# Side-chain swaps in an antibody Fv against a GST N-terminal domain

The target is a GST N-terminal domain-containing protein from the Parcubacteria group: MLTLYLQPFCHYCERVLRFISEHELSVHTKDISREASVATELIALGGKRQVPYLIDETAGVSMYESADIIEYLKTHYVH

The starting Fv is: VH: EVQLLESGPELVRLGASVKVSCKASGYTFEDGVMYWVKQSHGKSLEWIGYILPLSGKASYNQKFKGKATLTVDKSSSTAFMHLNSLTSEDSAVYYCARSDLKGYRNIAMAYWGQGTSVTVSS VL: DIVMTQAAPSVPVTPGESVSISCRSSKSFSKYQRDPQLYWFLQRPGQSPQLLIYRVSNRFSGVPDRFSGSGSGTAFTLRISKVEAEDVGVYYCMQKLLRTITFGGGTKLDVK

Predicted starting complex, target first:
Amino acid sequence: MLTLYLQPFCHYCERVLRFISEHELSVHTKDISREASVATELIALGGKRQVPYLIDETAGVSMYESADIIEYLKTHYVH
Amino acid sequence: EVQLLESGPELVRLGASVKVSCKASGYTFEDGVMYWVKQSHGKSLEWIGYILPLSGKASYNQKFKGKATLTVDKSSSTAFMHLNSLTSEDSAVYYCARSDLKGYRNIAMAYWGQGTSVTVSS
Amino acid sequence: DIVMTQAAPSVPVTPGESVSISCRSSKSFSKYQRDPQLYWFLQRPGQSPQLLIYRVSNRFSGVPDRFSGSGSGTAFTLRISKVEAEDVGVYYCMQKLLRTITFGGGTKLDVK
């Protein structure tokens, strides 16, 4: 299960979302601007308040940086 | 200054339950992450779980699922750990610890309570 | 399932000497984890643990600069230069990997 932490008006988040849409990937999204508790969750998991942040629950891997996220999704989920 | 004050020592019977409290001061309670750690006499530290005070959402070490339950009371800035069905293996010192936020970075377990001794007797 | 191994359960040292304490994880940080969550703690006799090093090499506030951390992948080291008598205690490494937090078994620094 893939989860992407993001927020509105985030250019780097939009780059990741466009990649996800173009390749029809299944990714759950969590908006850190909707609830302060989602931002706290992100900080607890990733160690800093920064978006985009991807979790691959099955692989036990997580990452910041939109470029890293796109590379990871491309390598492991796009054929 | 960040302070975590844990409840006092507990002497409890086999099969009973205990609730350890951890009162926080010197920071905004909701902003951090509260961790719980077990240390059996003469042994290593063992992570139990953490709780996000703002949501009340907890995450557990698989070993402690069903044994420990983490809760918070935001109005009193207090975190709680409930241990059920106590055995001699539960005799330990239990610590609460909380994160420090530095430049929006989470430094885990930066501040520690003094520890609560739990002794399980027959 | 992660195991953090501190191979030396105890290390004797004379004040003024330098010492290194090793920690090895059974699960490496991913190349995508550019800021690995590897921590070092000291527990002095009769005290709560205290944070020394966070994210491999960063000293926490108030920690003397004789403490330094290094490492990558699965192998990490805490170095204590010019050991002082007050450095006696047990040193623990800890790995935070996503939702999993794992402590090492501890290394006792026995200051003579």

The heavy chain covers the target helix carrying Ala36 to Gly46 and the following loop, Gly47 to Arg49. The light chain reaches from that helix's end, across strand residues Ile55 and Met63, to a second helix bearing Asp68, Glu71 and Tyr72.

Binder residues are marked heavy or light, and unmarked residues are the target's. Numbering is sequential along each chain. All structures are predicted, and every effect comes from comparing modelled interfaces, not from measurement.

## Heavy Gln54, Arg55, Ala104; light Ser34

Glutamine replaces heavy Leu54, which lies against Ala36 and Ser37, and arginine replaces its CDR-H2 neighbour, heavy Ser55. Alanine replaces heavy Tyr104, backbone-bonded to Arg49, and serine replaces light Arg34, salt-bridged to Asp68.

Predicted affinity decreases sharply. No reliable pose emerges, so the lost polar contacts are only possible causes.

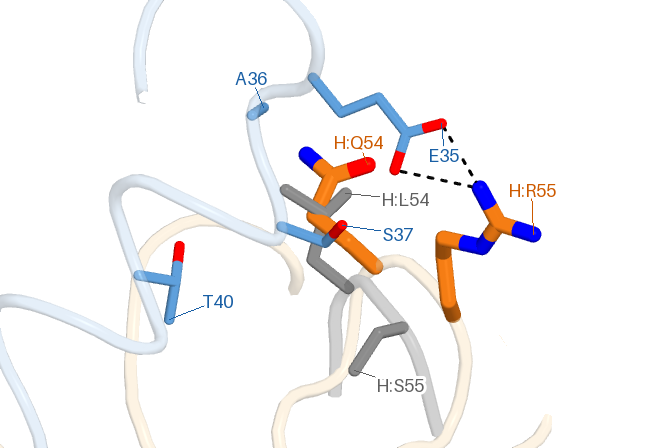
Heavy Gln54 and Arg55 near target Glu35, Ala36, Ser37 and Thr40, with old side chains gray, new ones orange and target residues blue. Only one of the repeated predictions is pictured each time, with dashes for its possible hydrogen bonds; some don't hold up in repeat predictions, and the text doesn't count them.

## Light Glu33

This mutant has glutamate in place of light Gln33, a CDR-L1 residue that grazes Ser62.

It outperforms the start in silico and becomes the current lead. Glutamate also just grazes Ser62, so the contacts do not explain the gain.

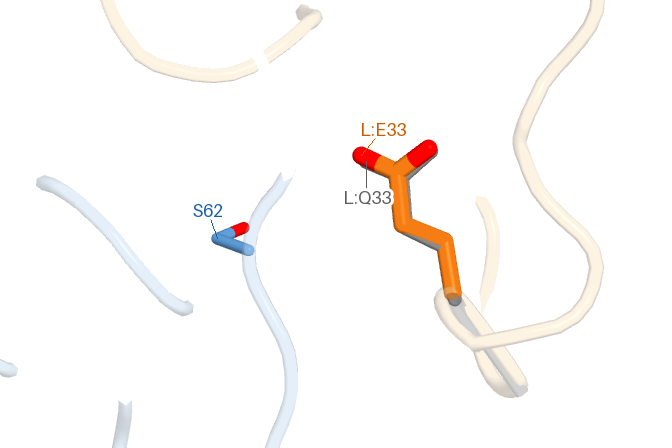
Glutamate in place of light Gln33, beside Ser62.

## Heavy Tyr55, Lys104

Tyrosine replaces heavy Ser55, which skims Ser37. In CDR-H3, lysine replaces heavy Tyr104, the partner of Arg49.

The predicted effect is negative. Heavy Tyr55 hydrogen-bonds to the backbone of Ala36 and Ser37, but heavy Leu54 loses both residues. Heavy Lys104 lacks the bond to Arg49, perhaps repelled by this basic loop.

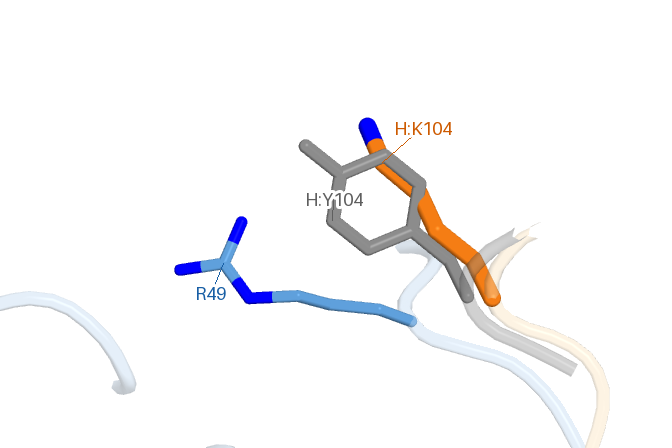
Lysine in place of heavy Tyr104, beside Arg49.

## Heavy Asp32, Thr104, Asn105, Ser106

Aspartate replaces heavy Gly32, near Thr40, in CDR-H1. In CDR-H3, threonine replaces heavy Tyr104 against Arg49, asparagine replaces heavy Arg105 beside Lys48, and serine replaces heavy Asn106 against Ile43 and Gly47.

Predicted affinity increases, and all four swaps are kept. The backbone bonds to Arg49 and Gly47 survive, heavy Tyr50 meets Ala44, and light Asp35 gains a salt bridge with Lys48. Removing a positive charge beside Lys48 plausibly helps, though no swap is isolated.

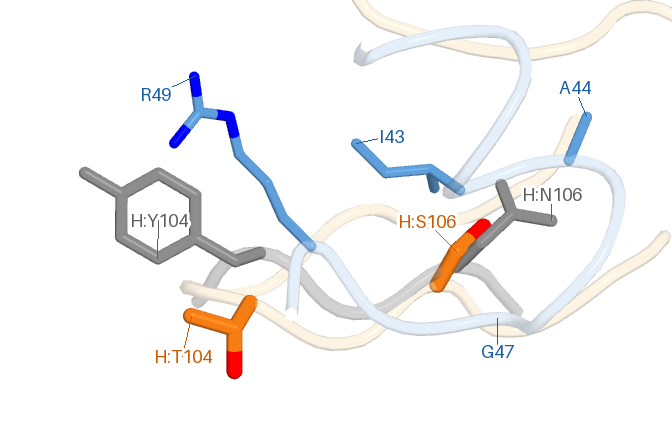
Heavy Ser106 and Thr104 with target Ile43, Ala44, Gly47 and Arg49.

## Heavy Ile50, Lys106; light Trp30, Ile32

Isoleucine replaces heavy Tyr50 (CDR-H2) on Ala44, and lysine replaces heavy Ser106 on Gly47. In CDR-L1, tryptophan replaces light Ser30 on Val61, and isoleucine replaces light Tyr32, which spans Met63, Asp68, Glu71 and Tyr72.

The mutant underperforms the current lead by a wide margin in silico. It cannot be placed with confidence; crowding and the loss of two aromatic rings are both possible reasons.

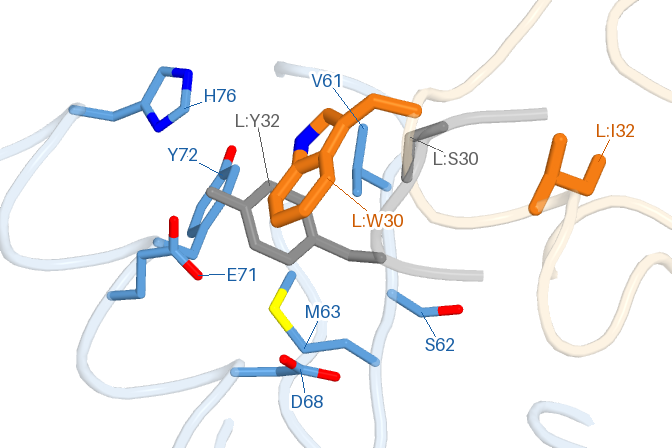
Light Ile32 and Trp30 overlaid on the earlier pose, with target Val61, Ser62, Met63, Asp68, Glu71, Tyr72 and His76.

## Heavy Trp33; light Asn37, Gln97, Trp98

Tryptophans replace heavy Val33 (CDR-H1) on Ala44 and light Leu98 (CDR-L3) on Ile55, Gly60 and Ser62. Asparagine replaces light Gln37, near Gly46, and glutamine replaces light Leu97, near Gly60.

The set is expected to reduce affinity greatly. Both tryptophans find contacts, but heavy Tyr50 leaves Ala44 and light Lys96 loses its hydrogen bond to Leu45. The large rings may displace their neighbours.

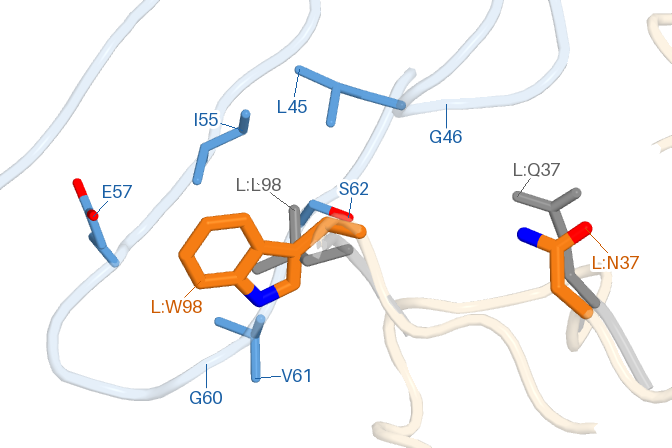
Light Trp98 and Asn37 with target Leu45, Gly46, Ile55, Glu57 and Gly60 to Ser62.

## Heavy Ile52, Ala104; light Leu32, His34

Isoleucine replaces heavy Leu52 on Thr40 and Glu41, and alanine replaces heavy Thr104 at Arg49. Leucine replaces light Tyr32 on the second helix, and histidine replaces light Arg34 at Asp68.

The predicted effect is strongly negative. Heavy Ile52 keeps its contacts, but the Arg49 bond and Asp68 salt bridge vanish, and light Leu32 reaches only Met63 and Tyr72. Packing on Ala44 also thins, so several losses probably add up.

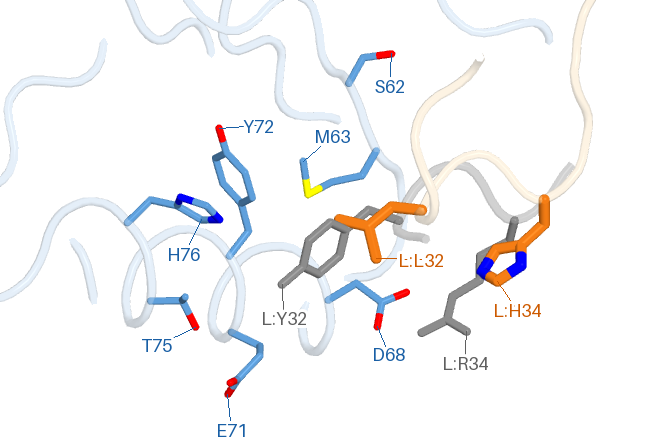
Light Leu32 and His34 with target residues including Met63, Asp68, Glu71 and Tyr72.

## Heavy Met33, Tyr54, Tyr57, Gln104

Methionine replaces heavy Val33 on Ala44, and glutamine replaces heavy Thr104 at Arg49. Tyrosines replace heavy Leu54 on Ala36 and heavy Lys57, now only brushing Glu41.

Predicted affinity decreases. The larger side chains keep their partners, except heavy Tyr57, and light Lys96 loses its Leu45 bond. Added bulk may shift the fit, but no single cause stands out.

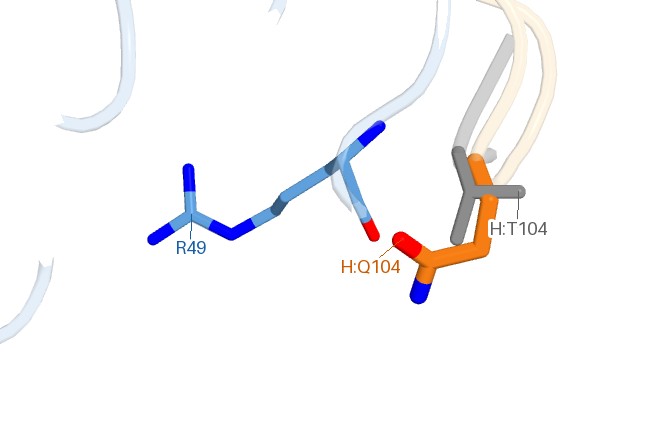
Glutamine in place of heavy Thr104, beside Arg49.

## Heavy Arg57; light Met34

Arginine goes in place of heavy Lys57, at the edge of Glu41, and methionine in place of light Arg34, paired with Asp68.

Predicted affinity falls steeply. Neither new residue holds a target contact. Neutral methionine cannot form the salt bridge, and this is the likelier cause, since the serine and histidine mutants here also fare badly.

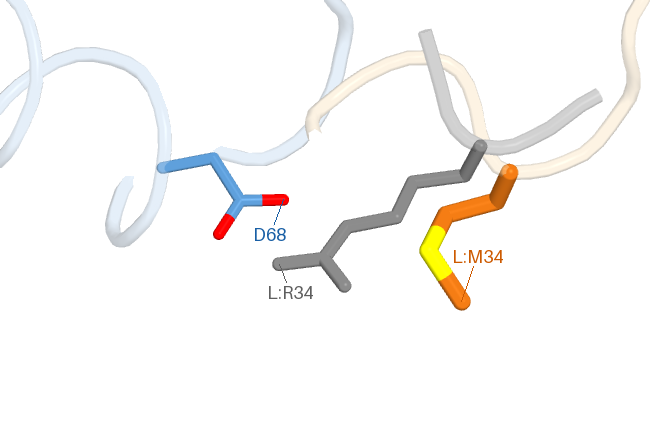
Methionine in place of light Arg34, beside Asp68.

## Heavy Glu102

Glutamate replaces heavy Lys102, a CDR-H3 residue with no lasting target contact.

The predicted effect is neutral, and the current lead stands. Glutamate finds no partner either, which may be why the charge reversal is tolerated.

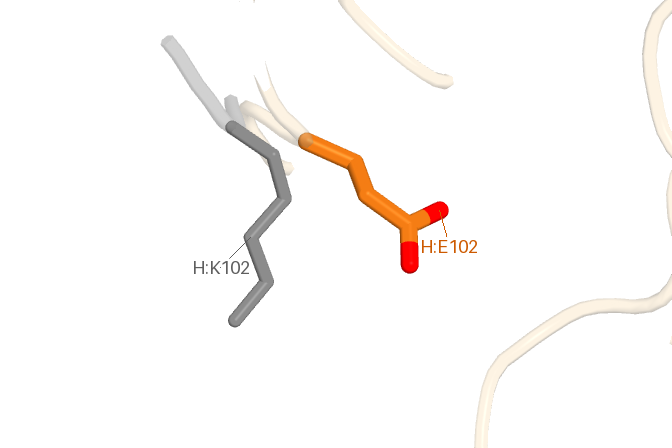
Glutamate in place of heavy Lys102, with no target residue close enough to draw.

## Heavy Ser29; light Arg37

Serine replaces heavy Phe29 (CDR-H1), which does not engage the target. Arginine replaces light Gln37 (CDR-L1), which now only skims Leu45, Gly46 and Gly47.

The pair is expected to enhance affinity and joins the current lead. Light Arg37 hydrogen-bonds to the backbone of Leu45 and Gly46, where a helix end's free carbonyls should suit a positive donor, although light Lys96 loses its Leu45 bond. Heavy Asp31 also gains Thr40, Ile43 and a salt bridge with Arg49, perhaps because serine lets CDR-H1 shift. Either swap could be responsible.

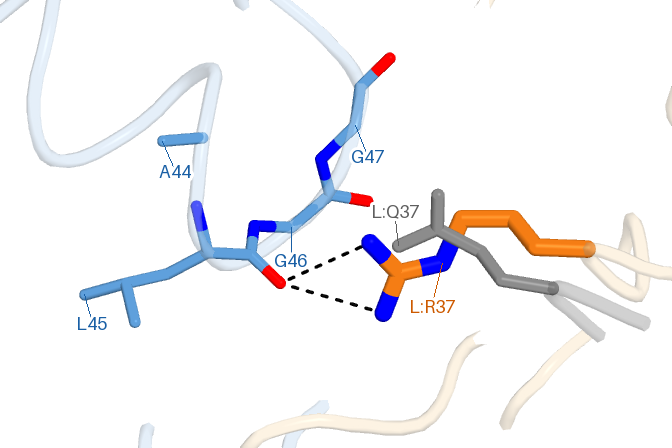
Arginine in place of light Gln37, beside Ala44 to Gly47.

## Heavy Gly106

Glycine goes in place of heavy Ser106, which rests on Gly47 and bonds to its backbone.

This mutant underperforms in silico. The backbone bond persists and heavy Leu101 takes over Ile43 from heavy Asp31, but the Gly47 packing and the bond from light Arg37 to Gly46 are lost. Serine probably supplies a close fit and limits loop flexibility.

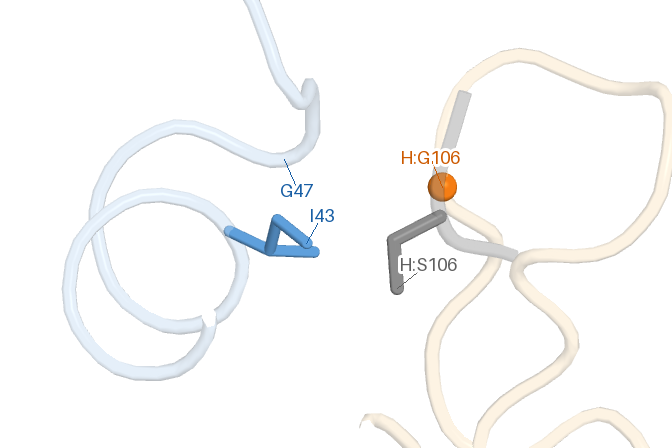
Glycine in place of heavy Ser106, with Ile43 and Gly47.

## Heavy Thr30

Threonine replaces heavy Glu30, a CDR-H1 residue in marginal contact with Thr40.

Predicted affinity is essentially unchanged, and the swap is not kept. Threonine is just as peripheral, suggesting that little depends on this side chain.

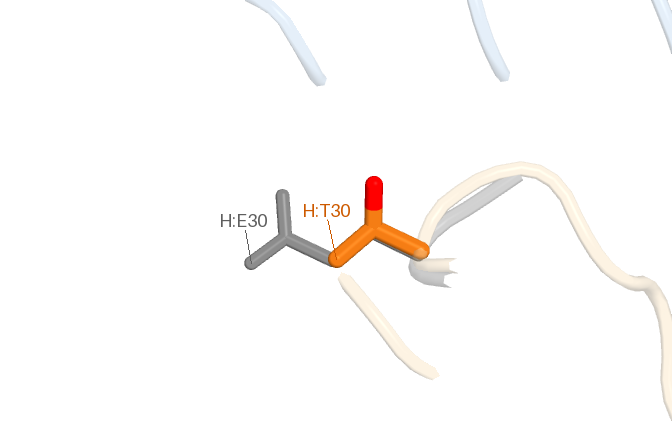
Threonine in place of heavy Glu30, with no target residue close enough to draw.

## Heavy Phe29, Glu105, Ala106; light Gln37

Phenylalanine returns in place of non-contacting heavy Ser29, and glutamine in place of light Arg37 at the helix end. Glutamate replaces heavy Asn105, near Lys48, and alanine replaces heavy Ser106 on Gly47.

The predicted effect is negative. Light Gln37 lacks arginine's hydrogen bonds, heavy Asp31 loses its partners, and heavy Ala106 keeps only the backbone bond. Heavy Glu105 forms no salt bridge with Lys48. Undoing the earlier pair probably explains part of the decline.

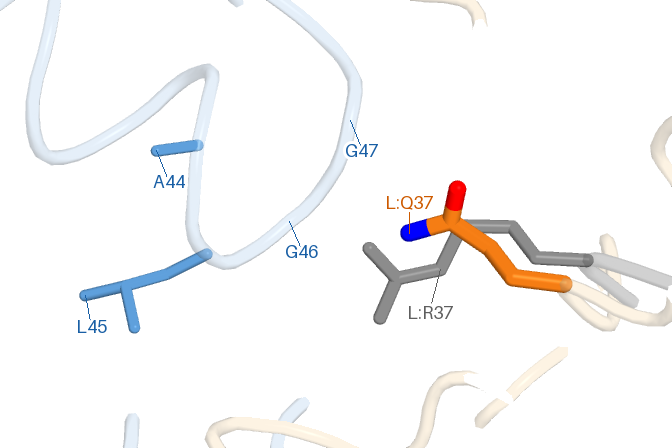
Glutamine in place of light Arg37, beside Ala44 to Gly47.

## Heavy Ile50, Trp106; light Gly37, Gly55

Isoleucine replaces heavy Tyr50 on Ala44, and tryptophan replaces heavy Ser106 on Gly47. Glycines replace light Arg37 and light Arg55 (CDR-L2), which together bond to the backbone from Leu45 to Gly47.

In silico, the mutant underperforms severely. Tryptophan covers Ile43, Ala44 and Gly47, but both CDR-H3 backbone bonds disappear and the glycines hold nothing. Hydrophobic bulk seems a poor substitute for these hydrogen bonds.

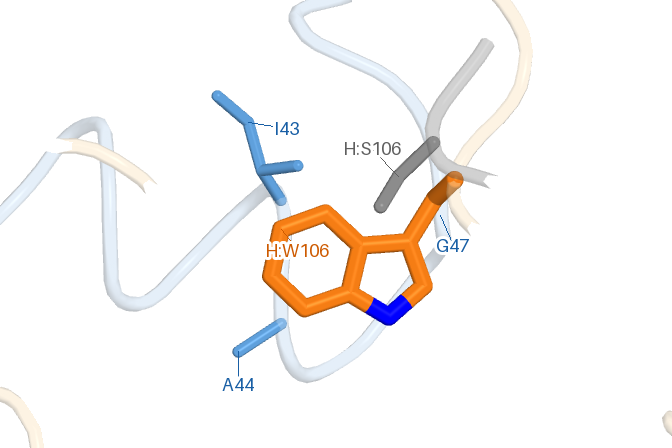
Tryptophan in place of heavy Ser106, with Ile43, Ala44 and Gly47.

## Heavy Ala105

Alanine goes in place of heavy Asn105, which lightly touches Gly47 and Lys48.

Predicted affinity holds level, so asparagine stays. Alanine makes the same faint contacts, and although light Arg37 loses its Gly46 bond, the amide appears dispensable.

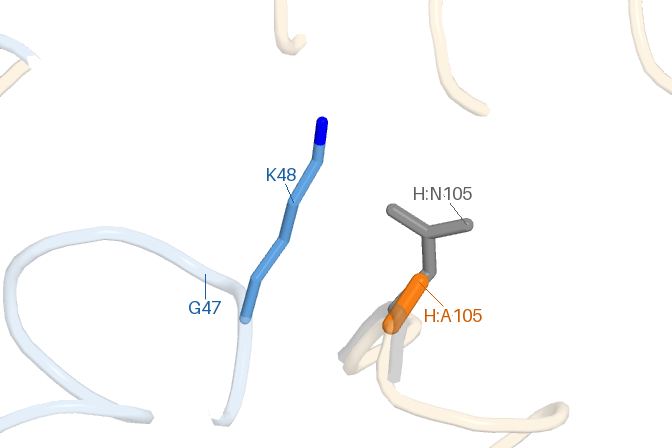
Alanine in place of heavy Asn105, with Gly47 and Lys48.

## The final design and what the target wants

The best design overall is: VH: EVQLLESGPELVRLGASVKVSCKASGYTSEDDVMYWVKQSHGKSLEWIGYILPLSGKASYNQKFKGKATLTVDKSSSTAFMHLNSLTSEDSAVYYCARSDLKGTNSIAMAYWGQGTSVTVSS VL: DIVMTQAAPSVPVTPGESVSISCRSSKSFSKYERDPRLYWFLQRPGQSPQLLIYRVSNRFSGVPDRFSGSGSGTAFTLRISKVEAEDVGVYYCMQKLLRTITFGGGTKLDVK

It combines heavy Ser29, Asp32, Thr104, Asn105 and Ser106 with light Glu33 and Arg37. It far outperforms the start in silico, with a confidently predicted interface.

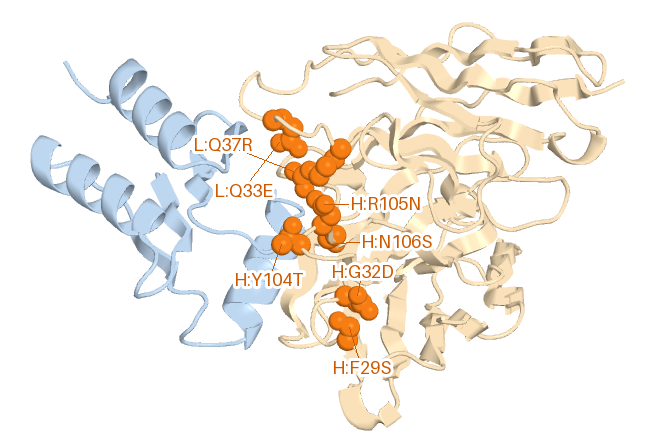
The final complex, target pale blue and binder pale orange, with side chains that differ from the start as orange spheres.

The predictions favor hydrogen bonds to the target backbone from Ala44 to Arg49. Long, positive donors at light Arg37, Arg55 and Lys96 supply some, and the main chain of heavy Thr104 and Ser106 supplies the rest. At heavy 106, serine is preferred to glycine in a direct comparison. At heavy 105, beside Lys48, neutral asparagine and alanine serve equally well.

Around this core, the models favor matched charges: light Arg34 with Asp68, light Arg99 with Glu57, light Asp35 with Lys48, and heavy Asp31 with Arg49. Packing comes from aromatic rings at light Tyr32 and heavy Tyr50, and from modest aliphatic side chains at heavy Val33, Leu52 and Leu54 and light Leu98.

The predictions argue against removing light Arg34 or light Tyr32, pointing positive CDR-H3 side chains at Lys48 and Arg49, or adding bulk at heavy 33, heavy 106 or light 98. These cautions rest on combined swaps, so each position's share remains uncertain.